A binder at this site on the Listeria fibronectin-binding protein must pair with the edge of a β-strand, where backbone groups need hydrogen-bond partners, while fitting its side chains to a mixture of aromatic, aliphatic and charged neighbors. The target strand runs through Tyr180 to Tyr186, with loops nearby and a helix bearing Tyr206, Phe207 and Tyr210.

Target sequence: MEAFIPNHLFNAIMRHAKQVLDAERSVNDIQIKKEFAFYSLSKAESLFEELTQEQAALLKPLTEIKNEQELENFKESLTSYIYPFPSISEAQLKKMFKKTKKLHPPELTDKKRKQLTYLSWLDAGSMKKFMVYEYEGKLAALKGSFLPSQKKDICHFCNQVTDVGLFTVDVTLNSKANTYKALSNYICQDAESCNAHLTNTEKLDYFVAYSQSAKK

Starting binder, a 64-residue minibinder: NERVREAVRAALETALEAARADGLLDNLAVTPYVEIADGDIYIFVVEVTGDPTEETIEYLRRHL

The two are predicted to dock like this:
Amino acid sequence: MEAFIPNHLFNAIMRHAKQVLDAERSVNDIQIKKEFAFYSLSKAESLFEELTQEQAALLKPLTEIKNEQELENFKESLTSYIYPFPSISEAQLKKMFKKTKKLHPPELTDKKRKQLTYLSWLDAGSMKKFMVYEYEGKLAALKGSFLPSQKKDICHFCNQVTDVGLFTVDVTLNSKANTYKALSNYICQDAESCNAHLTNTEKLDYFVAYSQSAKK
Amino acid sequence: NERVREAVRAALETALEAARADGLLDNLAVTPYVEIADGDIYIFVVEVTGDPTEETIEYLRRHL
């Protein structure tokens, strides 16, 4: 069976699985726990437009989670079906970021690629943040300034209250125009944590879409 | 969200003050403001009247 779970939906499924475990620990009524477990499965299934019988069968054990070991077993049973983030060669990166002479992206193991919705890293010398995201079947590349905040705040992408910074991406269409524009919002300082907490991509999609339409 | 809007405005003002201190905005009228687009995205805009140098254009593209 082929991989069918994006990383952000894997995170959402695991939140529902955790809620089943939490109910097992805090709810005494057996019938209420069973109803909640089936409701949680229904929510996990609704994350997908369509599921095959084999795919749905992979999710069903969510209703039977009663302890941390069973939660971990469920998590492991899904790992083989997570879409990995696309492999990107050094040559592809150089093409995506032509104006940057030296790129120092993080090392991507196969395991790490299954934990990514988007690839991002900070060049501490320039305080430029790089982002690569597959949007509408194509890899989009964004480069912007990153200003770390001194206070925790809400990440625009994942909704965690965490250490954030203001990520600002130039979107000026014509450098000789009288108007200069840039997109900005708070995002996690820690991209690994952000990727682990994403459960939907709406805000990320809007941000990336706006940056791409401005290039045209 | 007012906190984010204020943070964006403050960052923009800081970048422009640095440019002004370096003389990059000399003989220019510069009007900065912040817009909000769909999806709660903040867009800061800098409108320039005058003839910016290539150095000034590069700064505005790289640091705003």
């Amino acid at each position: 069976m082929e991989a069918f779970i994006p990383n952000h939906l894997f995170n959402a499924i695991m939140r529902h699985a955790k809620q089943v475990l939490d109910a097992e620990r805090s709810v005494n009524d057996i019938q209420i726990k069973k109803e909640f477990a089936f409701y949680s499965l229904s929510k996990a299934e609704s994350l997908f437009e369509e599921l095959t019988q084999e795919q749905a069968a992979l999710l069903k054990p969510l209703t039977e989670i009663k302890n941390e070991q069973e939660l971990e077993n469920f998590k492991e049973s899904l790992t083989s079906y997570i879409y990995p983030f696309p492999s990107i060669s050094e040559a592809q990166l150089k093409k995506m970021f032509k104006k940057t002479k030296k790129l120092h992206p993080p090392e991507l193991t196969d395991k790490k690629r299954k934990q990514l919705t988007y690839l991002s890293w900070l060049d501490a010398g320039s305080m430029k943040k790089f982002m690569v995201y597959e949007y509408e079947g194509k890899l989009a590349a964004l480069k912007g300034s990153f200003l770390p905040s001194q206070k925790k705040d809400i990440c625009h992408f994942c909704n965690q209250v965490t250490d954030v910074g203001l990520f600002t991406v130039d979107v000026t269409l014509n450098s000789k125009a009288n108007t200069y524009k840039a997109l900005s919002n708070y995002i996690c300082q820690d991209a690994e944590s952000c990727n682990a907490h994403l459960t939907n991509t709406e805000k990320l999609d809007y941000f990336v879409a706006y940056s791409q339409s401005a290039k045209k | 969200n007012e906190r984010v809007r204020e943070a964006v405005r403050a960052a923009l003002e800081t970048a422009l003050e640095a440019a002004r201190a370096d003389g990059l905005l000399d003989n220019l009228a510069v009007t900065p403001y912040v817009e909000i687009a769909d999806g709660d995205i903040y867009i800061f805009v800098v409108e320039v009247t005058g003839d910016p140098t290539e150095e000034t254009i590069e700064y505005l593209r790289r640091h705003l």

The binder lays its second strand along the target strand, and its two helices provide flanking contacts. All structures and outcomes described here are computed, with each predicted complex judged at its interface, and none is measured. Each trial modifies the parent, meaning the best design up to that point.

## Trial 1: positions 42 and 43

With phenylalanine in place of Tyr42 and valine in place of Ile43, both in the binder's second strand, the design comes out ahead in the prediction. Phe42 preserves the backbone hydrogen bond to target Ser184 and the contact with Asn185, so the hydroxyl appears dispensable. Val43 gives up target Leu183 but still touches Lys181 and Tyr210, and binder Asp38 now meets target Tyr206. The smaller side chains may let the binder settle closer, although neither can be credited alone. Both are carried forward.

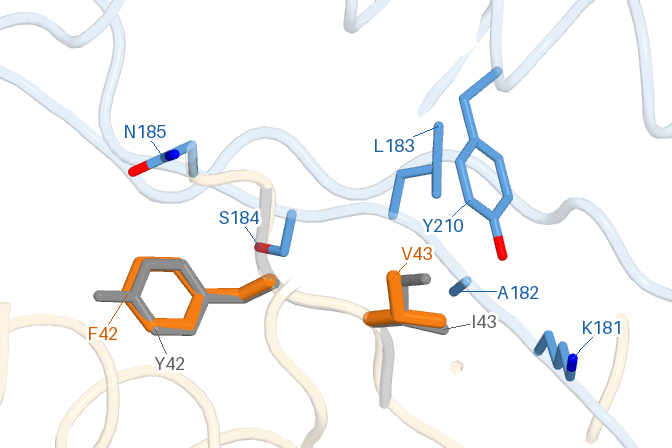
Phenylalanine in place of Tyr42 and valine in place of Ile43, with old side chains in gray, new ones in orange, and target residues including Lys181, Ser184, Asn185 and Tyr210 in blue. The close-ups each come from a single predicted structure, whose polar contacts are dashed; the text goes by what most predictions agree on, which may be fewer bonds.

## Trial 2: position 8

Alanine in place of Val8, in the binder's first helix, scores below the parent. Valine reaches target Leu166 and Ser184, whereas alanine reaches only Leu166. A lone methyl group probably underfills this space, despite a new contact between binder Val4 and target Asn185. Val8 stays.

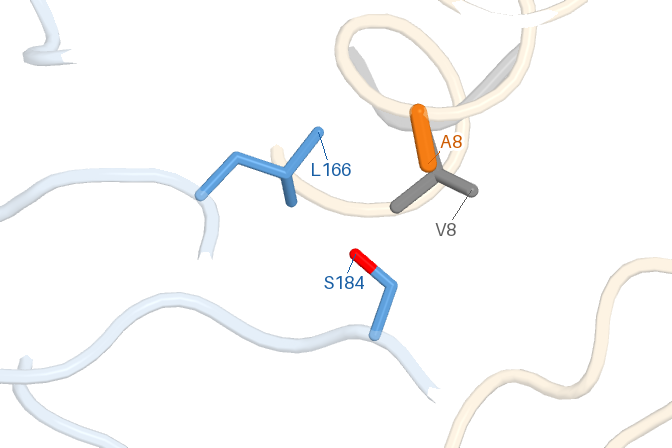
Alanine in place of Val8, shown with target Leu166 and Ser184.

## Trial 3: positions 41 and 46

Asparagine in place of Ile41 and leucine in place of Val46, both in the second strand, are together computed to be favorable. Ile41 makes nonpolar contacts with target Leu183, Tyr206 and Phe207. Asparagine retains Leu183 and Phe207, while its amide forms hydrogen bonds with His156 and Asn185. Leu46 simply keeps the backbone bond to target Tyr180, and binder Phe44 loses contact with target Thr168 and Ser184. The new hydrogen bonds are the likeliest source of the gain, though they are not tested separately. This design becomes the parent.

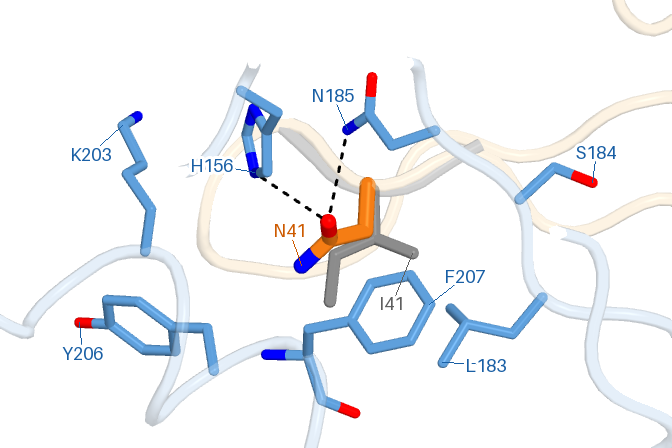
Asparagine in place of Ile41, shown with target His156, Leu183, Asn185, Tyr206 and Phe207.

## Trial 4: positions 46 and 47

The design with phenylalanine in place of Leu46 and aspartate in place of Glu47 ranks worse. Within the second strand, Phe46 adds side-chain contact with target Tyr180. Asp47 forms a hydrogen bond with target Thr179, which the glutamate only grazes, and binder Leu64 gains target Ala182. These added contacts do not explain the decline, and the parent is retained.

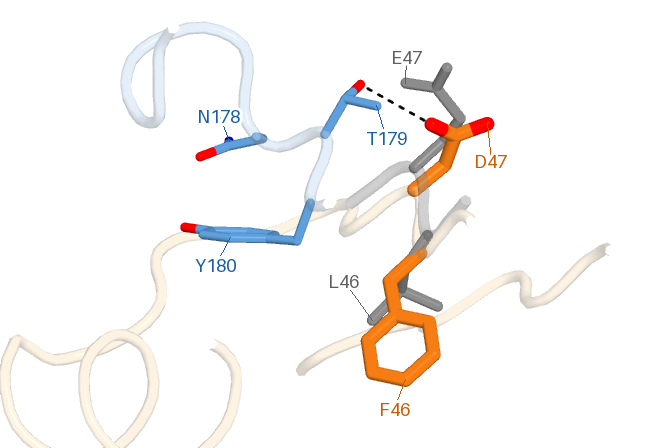
Phenylalanine in place of Leu46 and aspartate in place of Glu47, shown with target Asn178, Thr179 and Tyr180.

## Trial 5: position 61

Tyrosine in place of Arg61, in the binder's second helix, comes out behind in the prediction. Arginine forms a salt bridge with target Asp170 and lies against Thr172 and Tyr180. Tyrosine touches Asp170 and Thr172, but offers the carboxylate no positive charge and leaves Tyr180. The position therefore seems to need charge as well as reach, and Arg61 is kept.

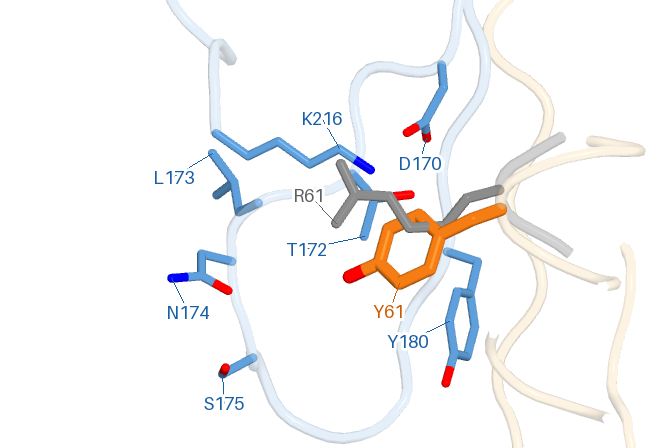
Tyrosine in place of Arg61, shown with target Asp170, Thr172 and Tyr180.

## Trial 6: positions 40 and 46

Glycine in place of Asp40, combined with valine in place of Leu46, scores above the parent. At the start of the second strand, glycine keeps the backbone hydrogen bond to target Asn185 and forfeits the salt bridge with Lys203. Val46, the original residue, maintains the backbone bond to target Tyr180. The contacts alone do not account for the gain. Glycine may ease the turn into the strand, or valine's preference for β-structure may help. Both changes are carried forward.

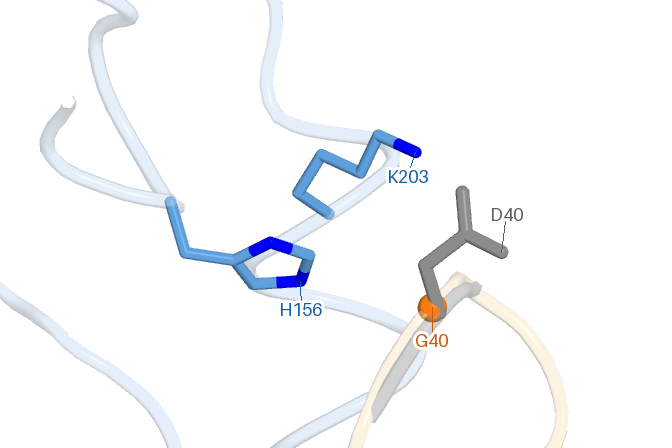
Glycine in place of Asp40, shown with target His156 and Lys203.

## Trial 7: positions 8 and 64

With leucine in place of Val8 in the first helix and tyrosine in place of Leu64 at the C-terminus, the design ranks about level with the parent. Leu64 touches only target Tyr180, whereas tyrosine also contacts Lys181 and Ala182 and hydrogen-bonds to the backbone of Tyr180 and Lys181. Binder Phe44 gains contacts too.

Leu8, however, only brushes target Leu166 and Tyr186, losing valine's fit against Leu166 and Ser184. The salt bridge from binder Arg3 to target Asp153 disappears, as does the contact of binder Val4 with target Tyr186. Gains at one end may cancel losses at the other. Neither change is kept.

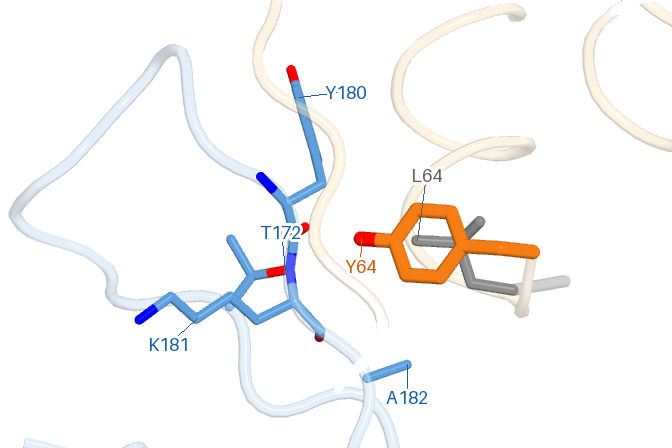
Tyrosine in place of Leu64, shown with target Tyr180, Lys181 and Ala182.

## Trial 8: positions 41 and 48

Leucine in place of Asn41 and isoleucine in place of Val48, near opposite ends of the second strand, rank far worse. Leucine extends the nonpolar contacts to target Tyr206 and Tyr210 but cannot make the hydrogen bonds to His156 and Asn185. Binder Gly39 also loses its bond to target His156, and binder Arg61 its bond to target Asn174. Ile48 reproduces valine's contacts with target Asn178 and Tyr180. Read with trial 3, this suggests that polar pairing at position 41 outweighs extra hydrophobic surface, although Ile48 may share in the loss. The parent stands.

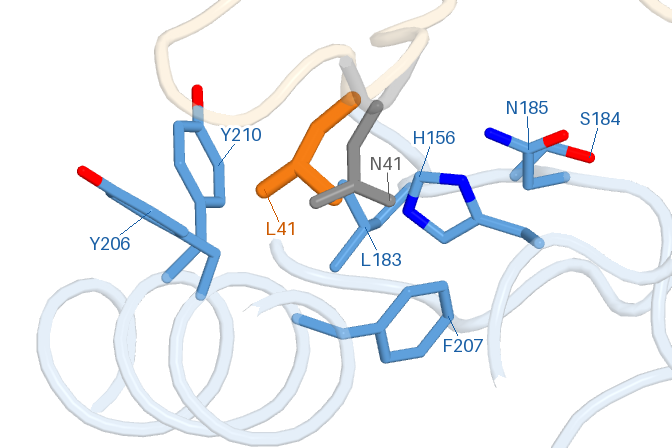
Leucine in place of Asn41, shown with target His156, Asn185, Tyr206, Phe207 and Tyr210.

## Trial 9: positions 38 and 61

Tryptophan in place of Asp38, in the loop between the strands, and asparagine in place of Arg61 put the design far behind in the prediction. The indole spreads from target Tyr206 onto Ala209 and Tyr210. The short, neutral Asn61 retains only target Tyr180, giving up the Asp170 salt bridge, the Asn174 hydrogen bond and the Thr172 contact. Losing arginine is a plausible cause, as in trial 5, but the effect of tryptophan cannot be separated. Both changes are dropped.

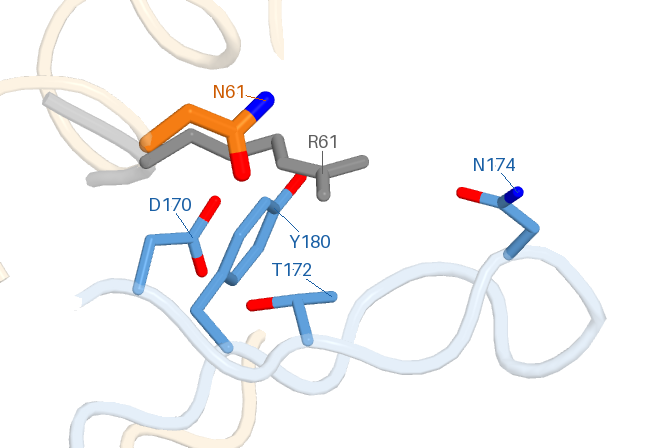
Asparagine in place of Arg61, shown with target Asp170, Thr172, Asn174 and Tyr180.

## Trial 10: position 44

Isoleucine in place of Phe44, midway along the second strand, is computed to be favorable. In the parent, phenylalanine contributes only a backbone hydrogen bond with target Ala182. Isoleucine keeps that bond and rests its side chain against the same alanine. A compact, β-branched residue probably fits here better than a ring does. Ile44 joins the parent.

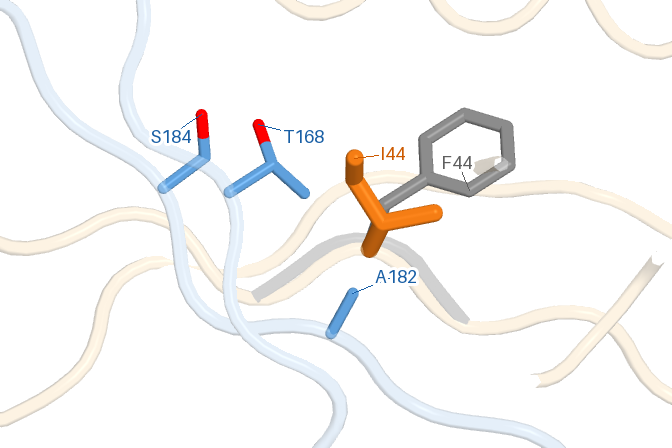
Isoleucine in place of Phe44, shown with target Thr168, Ala182 and Ser184.

## Trial 11: positions 7 and 50

A design carrying phenylalanine in place of Ala7, in the first helix, and arginine in place of Gly50, in a loop, scores far below the parent. Phe7 adds target Leu147 and Leu166 to alanine's contact with Tyr186. Arg50, like glycine, hardly meets target Asn178. Around target Tyr180, binder Val48 and Ile57 lose contact while Val46 and Leu64 gain it, and binder Val43 leaves target Lys181. The ring may wedge the binder out of position, or the loop may need glycine's flexibility. Neither change is adopted.

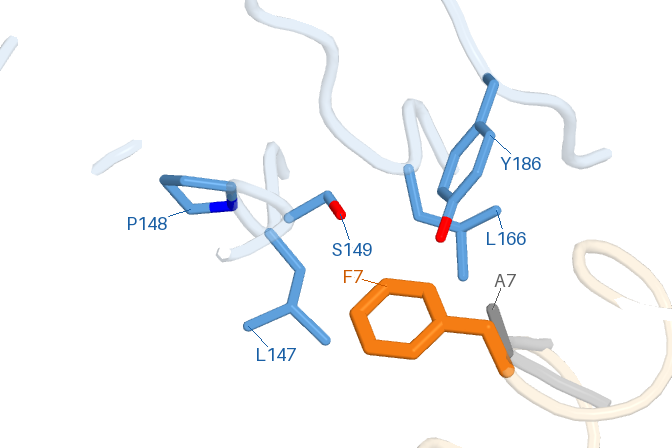
Phenylalanine in place of Ala7, shown with target Leu147, Leu166 and Tyr186.

## Trial 12: position 43

Threonine in place of Val43 is computed to be unfavorable. It has nearly valine's shape and still touches target Lys181, but the Tyr210 contact is lost. Binder Ala37 also leaves target Tyr210, and binder Phe42 leaves target Asn185. Exchanging a methyl for a hydroxyl appears to loosen the nonpolar cluster at this ring, so valine remains.

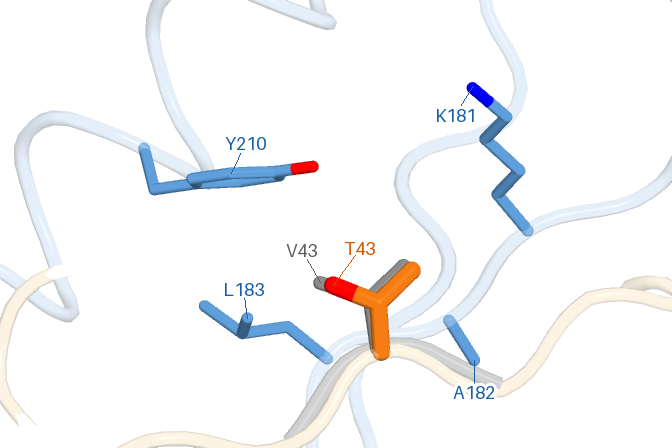
Threonine in place of Val43, shown with target Lys181, Leu183 and Tyr210.

## Trial 13: position 42

With valine in place of Phe42, the design ranks worse. The backbone bond to target Ser184 survives, but the side chain no longer reaches Asn185. Binder Ala37 and Val43 also lose target Tyr210 and Lys181, respectively. Tyrosine and phenylalanine both cover Asn185, which suggests that a ring helps seat this part of the strand. Phe42 is retained.

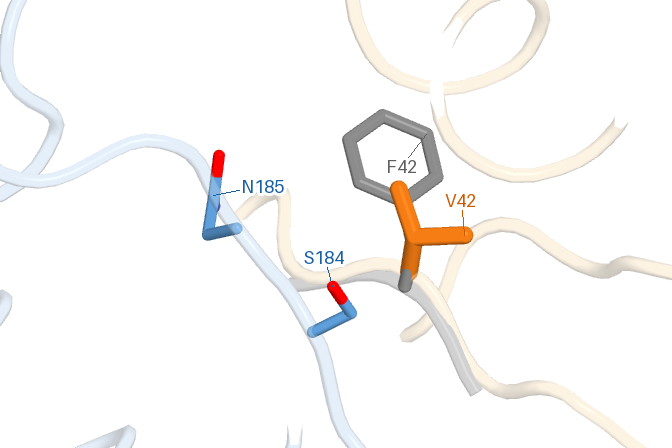
Valine in place of Phe42, shown with target Ser184 and Asn185.

## Trial 14: positions 47 and 60

Tyrosine in place of Glu47, in the second strand, and isoleucine in place of Leu60, in the second helix, come out behind in the prediction. Tyr47 lies against target Thr179, which glutamate scarcely contacts, and Ile60 touches target Tyr180 as leucine does. The contacts offer no clear reason for the decline, though isoleucine is generally less suited to helices. The parent is unchanged.

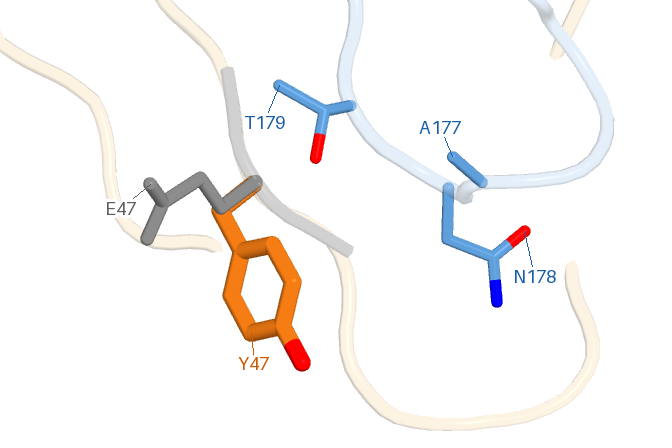
Tyrosine in place of Glu47, shown with target Asn178 and Thr179.

## Trial 15: positions 37 and 48

Valine in place of Ala37, in the first strand, and alanine in place of Val48 score below the parent. Either residue at 37 contacts target Tyr210. Ala48 keeps the backbone bond to target Asn178 but falls short of Tyr180. Binder Ile57 also loses that ring, while binder Val46 gains it, and binder Arg61 parts from target Thr172. Disturbed packing around Tyr180 is a possible cause, though Val37 may contribute. Both changes are set aside.

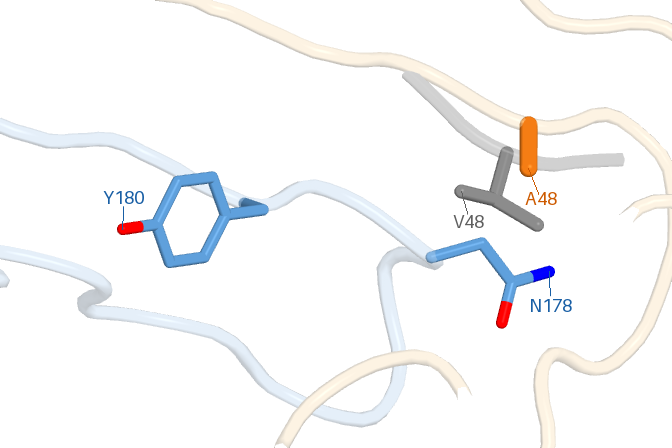
Alanine in place of Val48, shown with target Asn178 and Tyr180.

## Trial 16: positions 43 and 46

Serine in place of Val43 and alanine in place of Val46 together rank worse. Serine only skims target Lys181 and Tyr210, where valine sits firmly. Binder Ala37, Asp38 and Phe42 lose target Tyr210, Tyr206 and Asn185, respectively, while Ala46 preserves the backbone bond to target Tyr180. The pattern resembles trial 12 and again points to a need for a nonpolar residue at 43, although alanine may also make the strand less stable. The parent is kept.

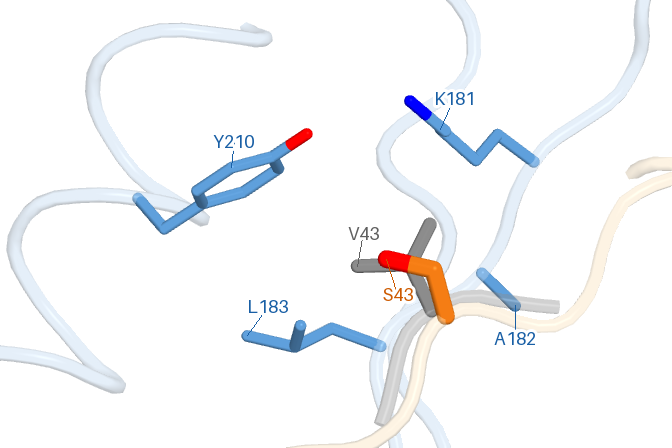
Serine in place of Val43, shown with target Lys181, Leu183 and Tyr210.

## The resulting design

The design from trial 10 is the best overall. It ranks far better than the start, and its interface is predicted with confidence. It differs at Gly40, Asn41, Phe42, Val43 and Ile44.

Final sequence: NERVREAVRAALETALEAARADGLLDNLAVTPYVEIADGGNFVIVVEVTGDPTEETIEYLRRHL

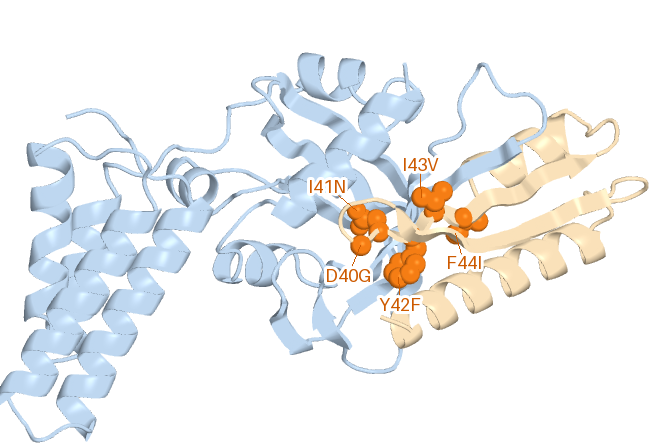
The whole final complex, with the target in pale blue, the binder in pale orange and the side chains that differ from the start as orange spheres.

The predictions favor a binder strand whose backbone, at positions 40, 42, 44, 46 and 48, pairs with target Asn185, Ser184, Ala182, Tyr180 and Asn178. Along it, they favor asparagine at 41 for target His156 and Asn185, a ring at 42 over Asn185, nonpolar valine at 43 against Lys181 and Tyr210, and isoleucine at 44 beside Ala182. Glycine at 40 and valine at 46 are favored as a pair, even without a salt bridge to target Lys203.

On the flanks, the predictions favor valine at 8 against target Leu166 and a long, positive side chain at 61 facing target Asp170. The best design also surrounds target Tyr180 with binder Val48, Ile57 and Leu60. Changes computed to be unfavorable on their own are alanine at 8, valine at 42, threonine at 43 and tyrosine at 61. Leucine at 41 and new aromatic rings at 7, 38, 46 or 47 also warrant caution, although each is tested only alongside another change: all add contacts, yet the designs carrying them rank worse.